Researcher: The surface this nanobody covers is made of strand residues, the end of a helix and nearby loops on a THUMP domain-containing protein from Gammaproteobacteria.

The target sequence is: MLPLGECRVYRDLDLYLGVQDIPWTEMFNPGATFAVHISGLNDEIRNSQYGALKVKDAIVDSFTRKNLPRPNVDRESPDLRIIVWLNKETAHISL

The starting nanobody is: DVQLQASGGGSVQAGGSLRLSCVASQNILNFALIGWYRQVPGSQRERVALIVLDNINYAGSVEGRFTISRDNAKNSIYLQMNNLKPEDSAVYYCRAHTIRDYWGQGTQVTVSS

A model of the two together, with the target as the first chain:
Amino acid sequence: MLPLGECRVYRDLDLYLGVQDIPWTEMFNPGATFAVHISGLNDEIRNSQYGALKVKDAIVDSFTRKNLPRPNVDRESPDLRIIVWLNKETAHISL
Amino acid sequence: DVQLQASGGGSVQAGGSLRLSCVASQNILNFALIGWYRQVPGSQRERVALIVLDNINYAGSVEGRFTISRDNAKNSIYLQMNNLKPEDSAVYYCRAHTIRDYWGQGTQVTVSS
């Protein structure tokens, strides 16, 4: 496990912004794929699919903001498997 | 709290080689994204090489000429730079990213034609 970041999550925007602080664009080779897995829930992120979507959007937008090609999602055999653990008010992001 | 000490820079003619070293003051390299970046005055730091788990990401301009490696027993990372070009002249910084970012102080590489 490779810890990448932590952020306080009081609303869904906090998760999005906290994930954007990680240097995603430097971690992917061209054509690489990823998948997001969320475990745990908190009062603001009560749906794991919604939380995973927010994390995916933050990663993709990091590339788009820099005018770089986005990585694609591959749930079966991703090149990078991103783990988000929601423990009360804190999200822990790791590979 | 964690310090990275970079060394090995210097002046070399085009076509030459240098090896950069970076020593961490604590045993964090197994738990961090580790790599080398470089910066010329007036520009942003750019990635040269980054180790992500079992994969290595090189900048296209250095691929085939530069090799990043690590020695976990010595708490060190290295950058072997071969076939150096004047365009490689920069201050080189080592980086370790875990939850926090740690940067070395930089080591100057100057390649003359």

How do they meet?

Modeller: Every structure and binding effect here is computed, and none is measured. Numbering is sequential along each chain, with no antibody scheme. The target offers a greasy patch of L2, L4, P23, M27 and L95, which all three CDRs touch. Beside it, the target's acidic E26 meets binder framework residues Y37 and R47, along with L50 and R95. Each variant is compared with the incumbent, the best design so far.

Researcher: Take two CDR3 mutations, H to L at position 97 and I to V at position 99. H97 packs against target L4 and P23 and hydrogen-bonds to the L4 backbone, while I99 lies on target P3, G5 and E6.

Modeller: Predicted affinity increases, and this variant becomes the incumbent. L97 keeps both packing partners without the hydrogen bond, and V99 touches only E6. Leucine may suit that nonpolar spot better than histidine, but the mutations come together, so neither can take the credit.

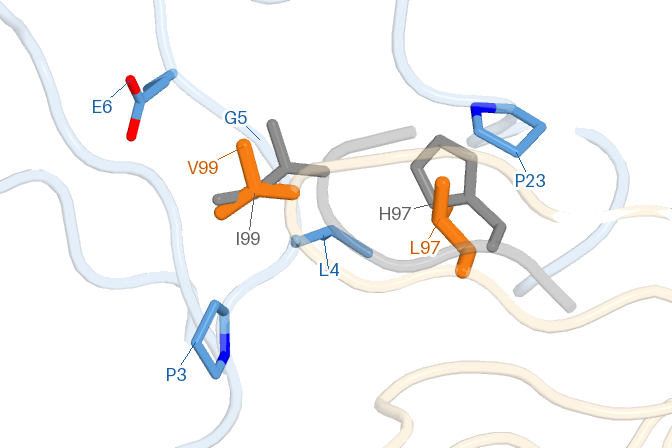
H to L at position 97 and I to V at position 99 near target P3, L4, G5, E6 and P23, with old side chains gray, new ones orange and target residues blue. Dashes in these pictures mark polar contacts in a single prediction; the text follows the consensus of the predictions, so the two can differ.

Researcher: What about L to Y at both positions 50 and 53, in CDR2? L50 rests on target E26, and L53 on target L2 and L95.

Modeller: The pair is expected to hurt greatly and is dropped. No reliable binding arrangement emerges, so there are no new contacts to read. Either ring, or both, might be too bulky.

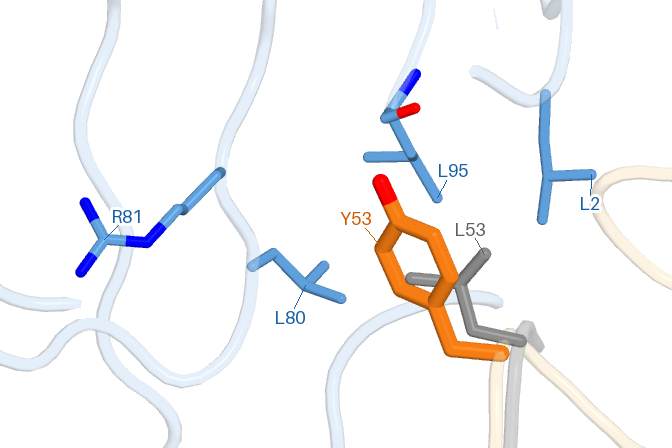
L to Y at position 53, with target L2, L80, R81 and L95.

Researcher: In CDR1, N30 only grazes target L2. What does N to R at position 30 do?

Modeller: The modelled interface improves, and R30 is carried forward. The arginine also just brushes L2, while binder T98 gains a hydrogen bond to the target's P3 backbone. The effect may be indirect, since the arginine's own contacts do not explain it.

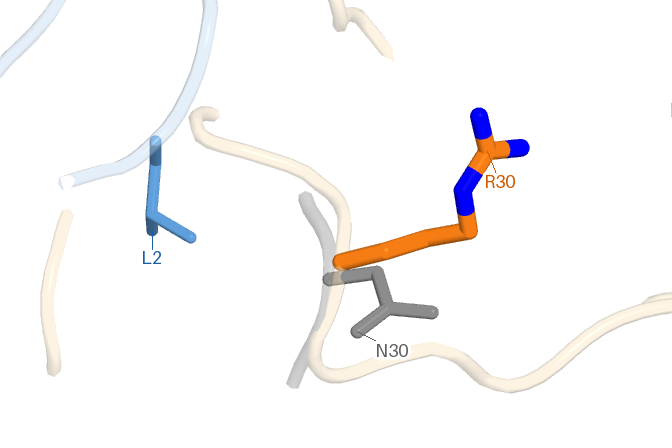
N to R at position 30, with target L2.

Researcher: Consider L to A at position 29 with V to F at position 52. Binder L29 has marginal contact with target L2, and V52 sits on target M27.

Modeller: That variant is inferior by the score, so the incumbent stays. A29 has no consistent partner, and F52 reaches target L80 and L95 as well as M27. However, binder Y37 loses its hydrogen bond to E26, even as R47 gains a salt bridge there. The ring may shift the fit, or the alanine may loosen CDR1.

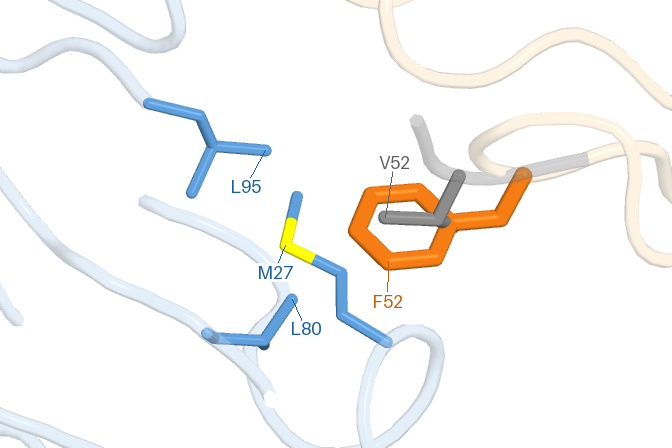
V to F at position 52, with target M27, L80 and L95.

Researcher: And N to S at position 55, where the CDR2 asparagine skims target D79?

Modeller: Predicted affinity is about unchanged, and N55 stays. Serine lightly touches target N29 instead, as might be expected at a loosely engaged edge. Binder T98 loses its hydrogen bond at no evident cost, which suggests that bond is not decisive.

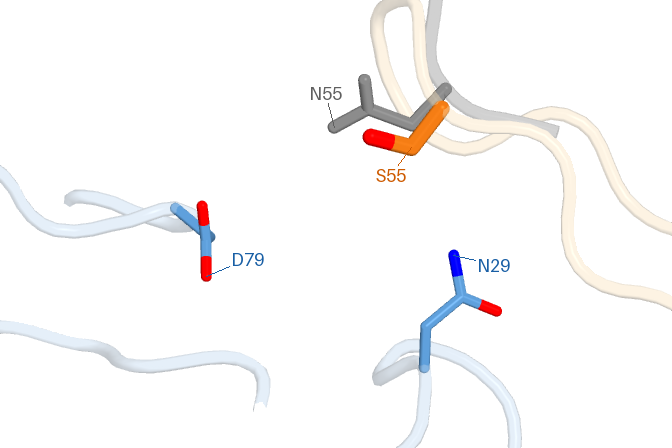
N to S at position 55, with target N29 and D79.

Researcher: How does L to Y at position 50 fare alone, replacing the leucine against target E26?

Modeller: The modelled interface deteriorates sharply, and the mutation is discarded. The nanobody has no dependable placement. Binder Y37, R47 and R95 also gather around E26, so a tyrosine probably crowds them.

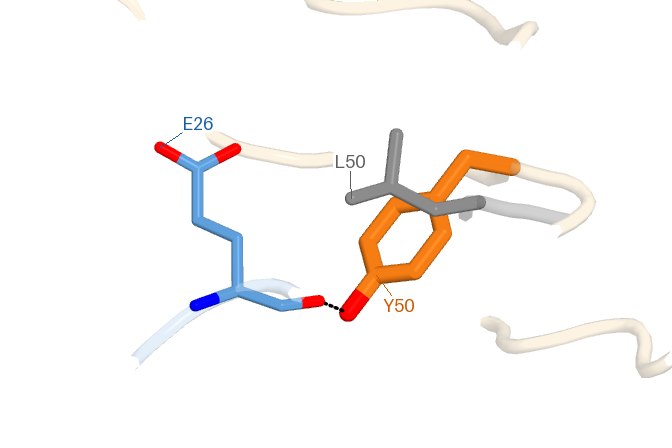
L to Y at position 50, with target E26.

Researcher: Then L to M at position 50, at that same contact with E26?

Modeller: It is expected to hurt, though less than tyrosine, and L50 remains. Methionine hardly reaches E26. Binder N57 and T98 lose hydrogen bonds to the target backbone, and L97 comes off target L4. Leucine's compact, branched shape seems to fit where neither a flexible chain nor a ring does.

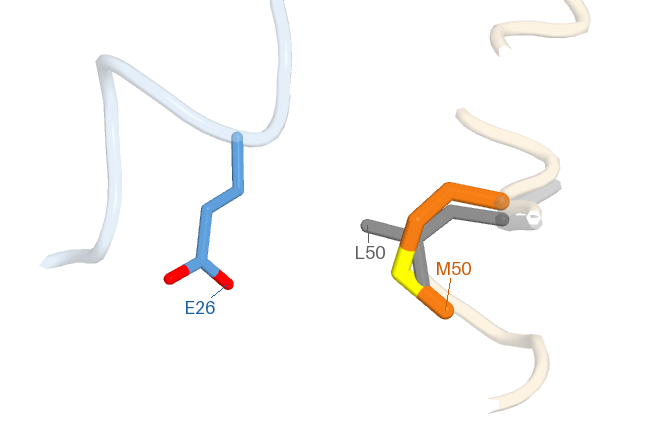
L to M at position 50, with target E26.

Researcher: Binder R95 in CDR3 forms a salt bridge with target E26. What follows from R to F at position 95?

Modeller: Predicted affinity decreases steeply, so arginine is kept. The complex cannot be modelled with confidence. Phenylalanine offers neither charge nor hydrogen bonds, which would likely leave the glutamate partly covered and poorly compensated.

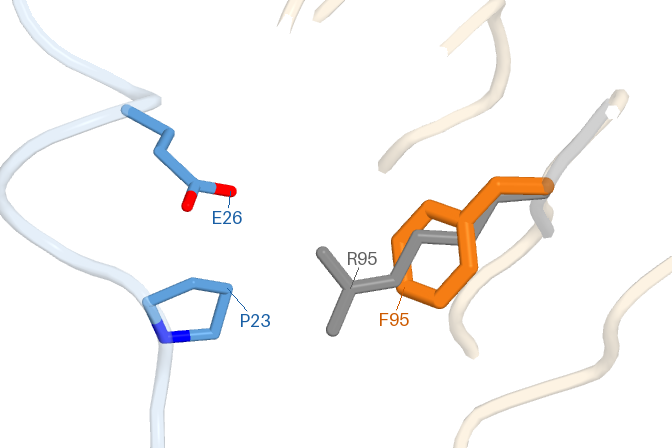
R to F at position 95, laid onto the earlier design's pose, with target P23 and E26.

Researcher: What of N to T at position 55, again replacing the faint contact with target D79?

Modeller: It is about level by the score, and the incumbent stands. Like serine, threonine only brushes target N29. These small polar side chains appear interchangeable here.

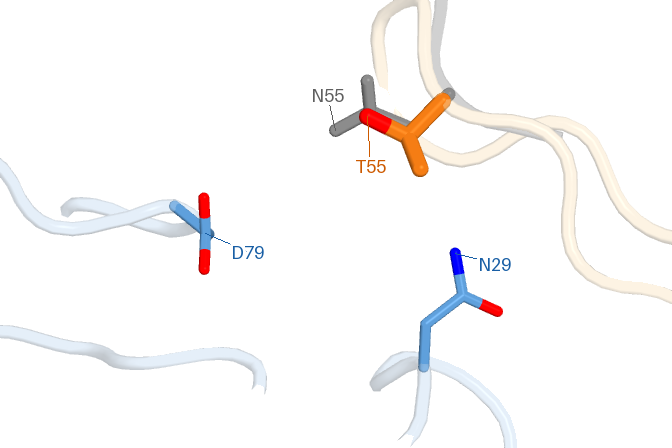
N to T at position 55, with target N29 and D79.

Researcher: T98 hydrogen-bonds to the backbone of target P3. How about T to L at position 98?

Modeller: The modelled interface deteriorates, and T98 stays. Leucine packs against P3, and binder V99 gains a backbone hydrogen bond to it. But binder R95 loses its salt bridge to E26, and N57 its bond to the target's M27 backbone. The larger side chain may tilt the nanobody away from those polar contacts.

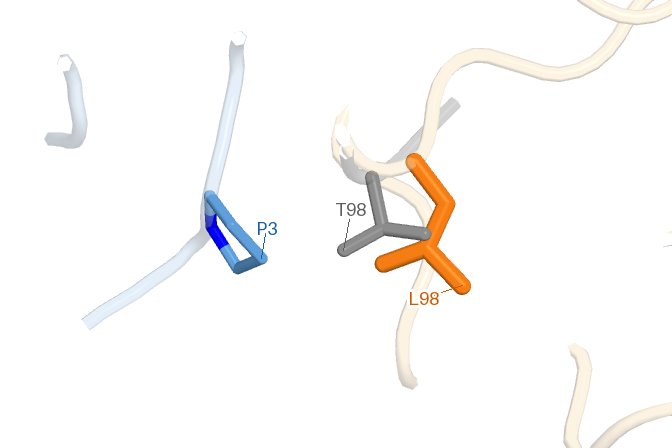
T to L at position 98, with target P3.

Researcher: Combine L to Y at position 53 with N to S at position 57. L53 lies on target L2 and L95. N57 hydrogen-bonds to the target's M27 backbone and to target N29, which it also packs against.

Modeller: Predicted affinity decreases, and neither mutation is kept. Y53 retains both leucine partners, but S57 only skims target E26 and N29, and the R95 salt bridge disappears. Serine is probably too short to replace the asparagine's bonds, though the tyrosine may share the blame.

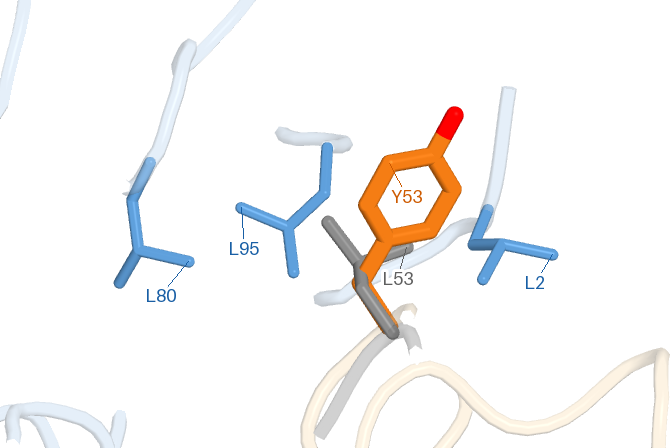
L to Y at position 53, with target L2, L80 and L95.

Researcher: And L to Y at position 53 by itself, at the contact with target L2 and L95?

Modeller: This variant is far inferior by the score and is set aside. It yields no trustworthy complex. Tyrosine seems hard to accommodate here, although it does find a place alongside S57, and the contacts do not explain that difference.

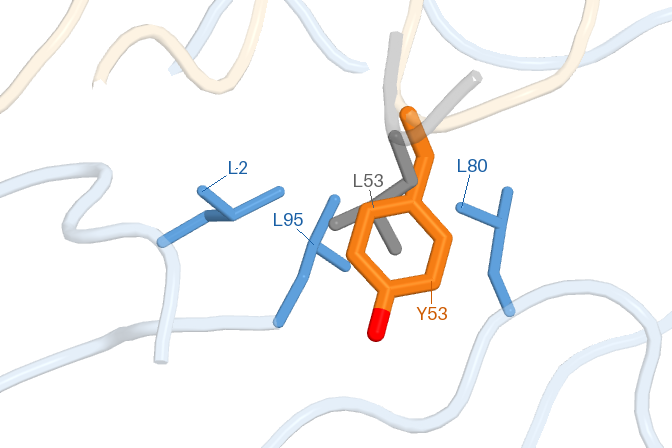
L to Y at position 53, with target L2, L80 and L95.

Researcher: Suppose N to S at position 57 comes with R to K at position 95. N57 bonds to target M27 and N29, and R95 pairs with target E26.

Modeller: Together they are expected to hurt badly, so the incumbent holds. K95 still makes the salt bridge, while S57 keeps just a slight touch on N29, and T98 loses its hydrogen bond. Keeping the charge is not enough in this variant. The cost could come from the lost asparagine bonds, from lysine's more limited hydrogen bonding, or both.

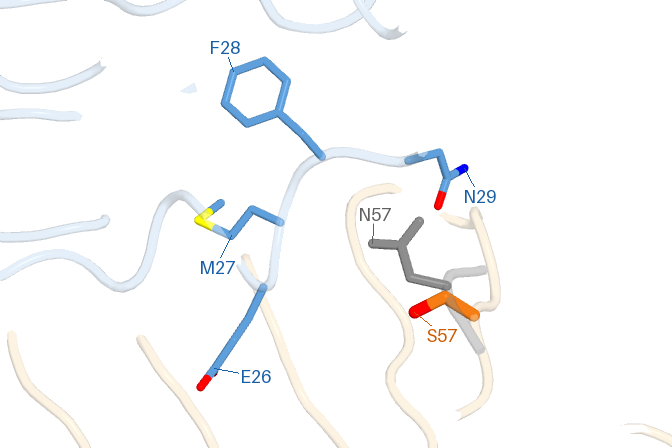
N to S at position 57, with target E26, M27, F28 and N29.

Researcher: Binder F31 in CDR1 scarcely meets target L2. What about F to I at position 31?

Modeller: The modelled interface is much the same, and F31 remains. Isoleucine is equally peripheral, so the ring probably contributes little to binding. Binder A32 gains packing on L2 and T98 loses its bond, with no clear net effect.

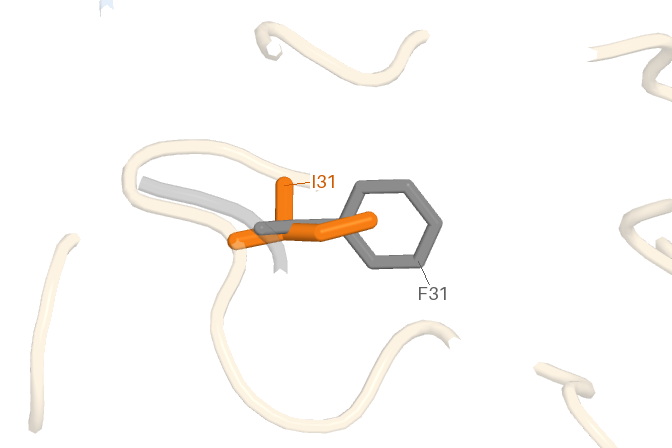
F to I at position 31, with no target residue close enough to be drawn.

Researcher: What happens with T to S at position 98, where threonine bonds to the target's P3 backbone?

Modeller: It is expected to make little difference, and threonine stays. Serine makes the same bond. The methyl group looks dispensable, and the position seems more comfortable with a small hydroxyl side chain than with leucine.

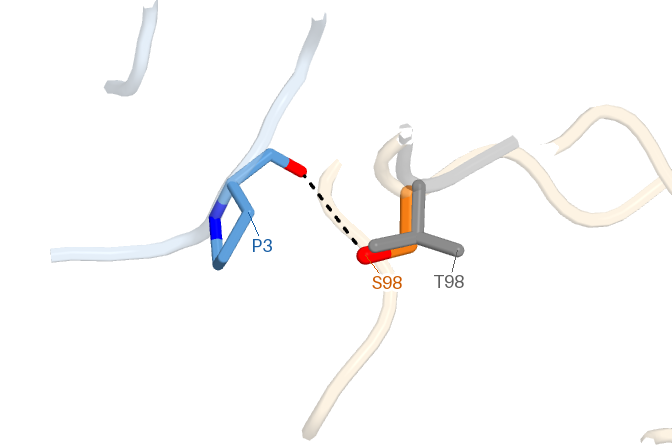
T to S at position 98, with target P3.

Researcher: Take R to K at position 30 with L to P at position 97. R30 grazes target L2, and L97 rests on target L4 and P23.

Modeller: Predicted affinity decreases drastically, and both mutations are dropped. No credible binding mode appears. Proline is the likelier cause, since it restricts the backbone and removes an amide hydrogen at a packing position, but the lysine's effect is not separated.

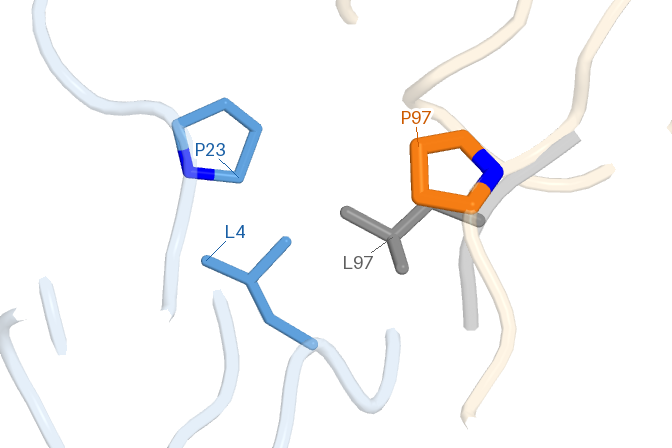
L to P at position 97, laid onto the earlier design's pose, with target L4 and P23.

Researcher: How does L to A at position 53 compare, given the leucine's contacts with target L2 and L95?

Modeller: It is superior by the score and becomes the incumbent. A53 touches only target L95, while binder A32 packs against L2. A smaller side chain may let CDR1 settle onto the greasy patch, which would also fit the poor predictions for tyrosine. The A32 contact appears in unsuccessful variants too, so it cannot be the whole explanation.

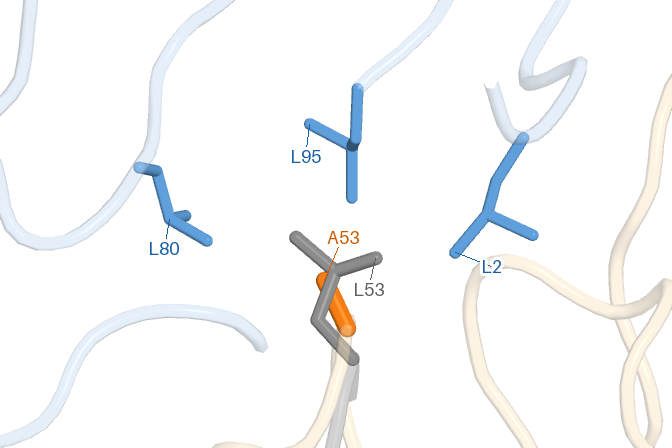
L to A at position 53, with target L2, L80 and L95.

Researcher: And L to Y at position 97, where leucine packs against target L4 and P23?

Modeller: The modelled interface deteriorates severely, so L97 is retained. Tyrosine keeps both partners and hydrogen-bonds to the L4 backbone, as the original histidine does. Yet binder A32 loses target L2, L4 and L95. The ring may prop CDR1 away from the patch, and new bonds from binder R47 and V99 to the target backbone do not appear to compensate.

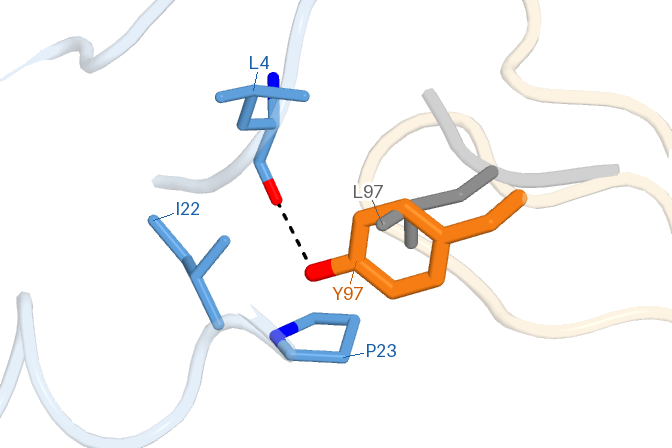
L to Y at position 97, with target L4, I22 and P23.

Researcher: Which design is best overall?

Modeller: It carries N to R at position 30, L to A at position 53, H to L at position 97 and I to V at position 99. It is far superior to the start by the score, and its interface is predicted with confidence.

Its sequence is: DVQLQASGGGSVQAGGSLRLSCVASQNILRFALIGWYRQVPGSQRERVALIVADNINYAGSVEGRFTISRDNAKNSIYLQMNNLKPEDSAVYYCRALTVRDYWGQGTQVTVSS

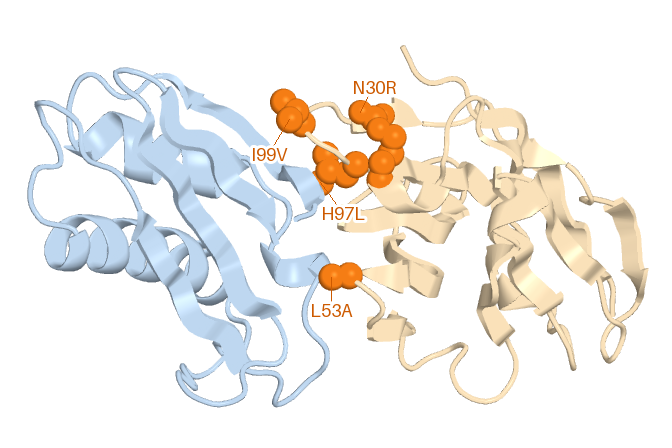
The final complex, with the target pale blue, the binder pale orange and the side chains that differ from the start as orange spheres.

Researcher: So what does this target want from a binder?

Modeller: The predictions favor a close fit around target E26, with binder R95 supplying positive charge, Y37 a hydrogen bond, and L50 and R47 packing. Next to that, they favor asparagine at binder position 57, whose amide reaches the target's M27 backbone and N29, although it is only ever replaced alongside another mutation.

Over the greasy patch, they favor small or medium aliphatic side chains. Binder A32 and A53 lie against the target's leucines, L33 and V52 against M27, and L97 against L4 and P23. Position 98 suits threonine or serine beside target P3. Arginine is preferred to asparagine at position 30 for unclear reasons, while positions 31 and 55 tolerate the substitutions tried.

The predictions argue against tyrosine at binder positions 50, 53 and 97, methionine at 50, phenylalanine at 95, leucine at 98 and probably proline at 97. On this surface, a larger side chain that adds a local contact often comes with losses elsewhere in the modelled interface.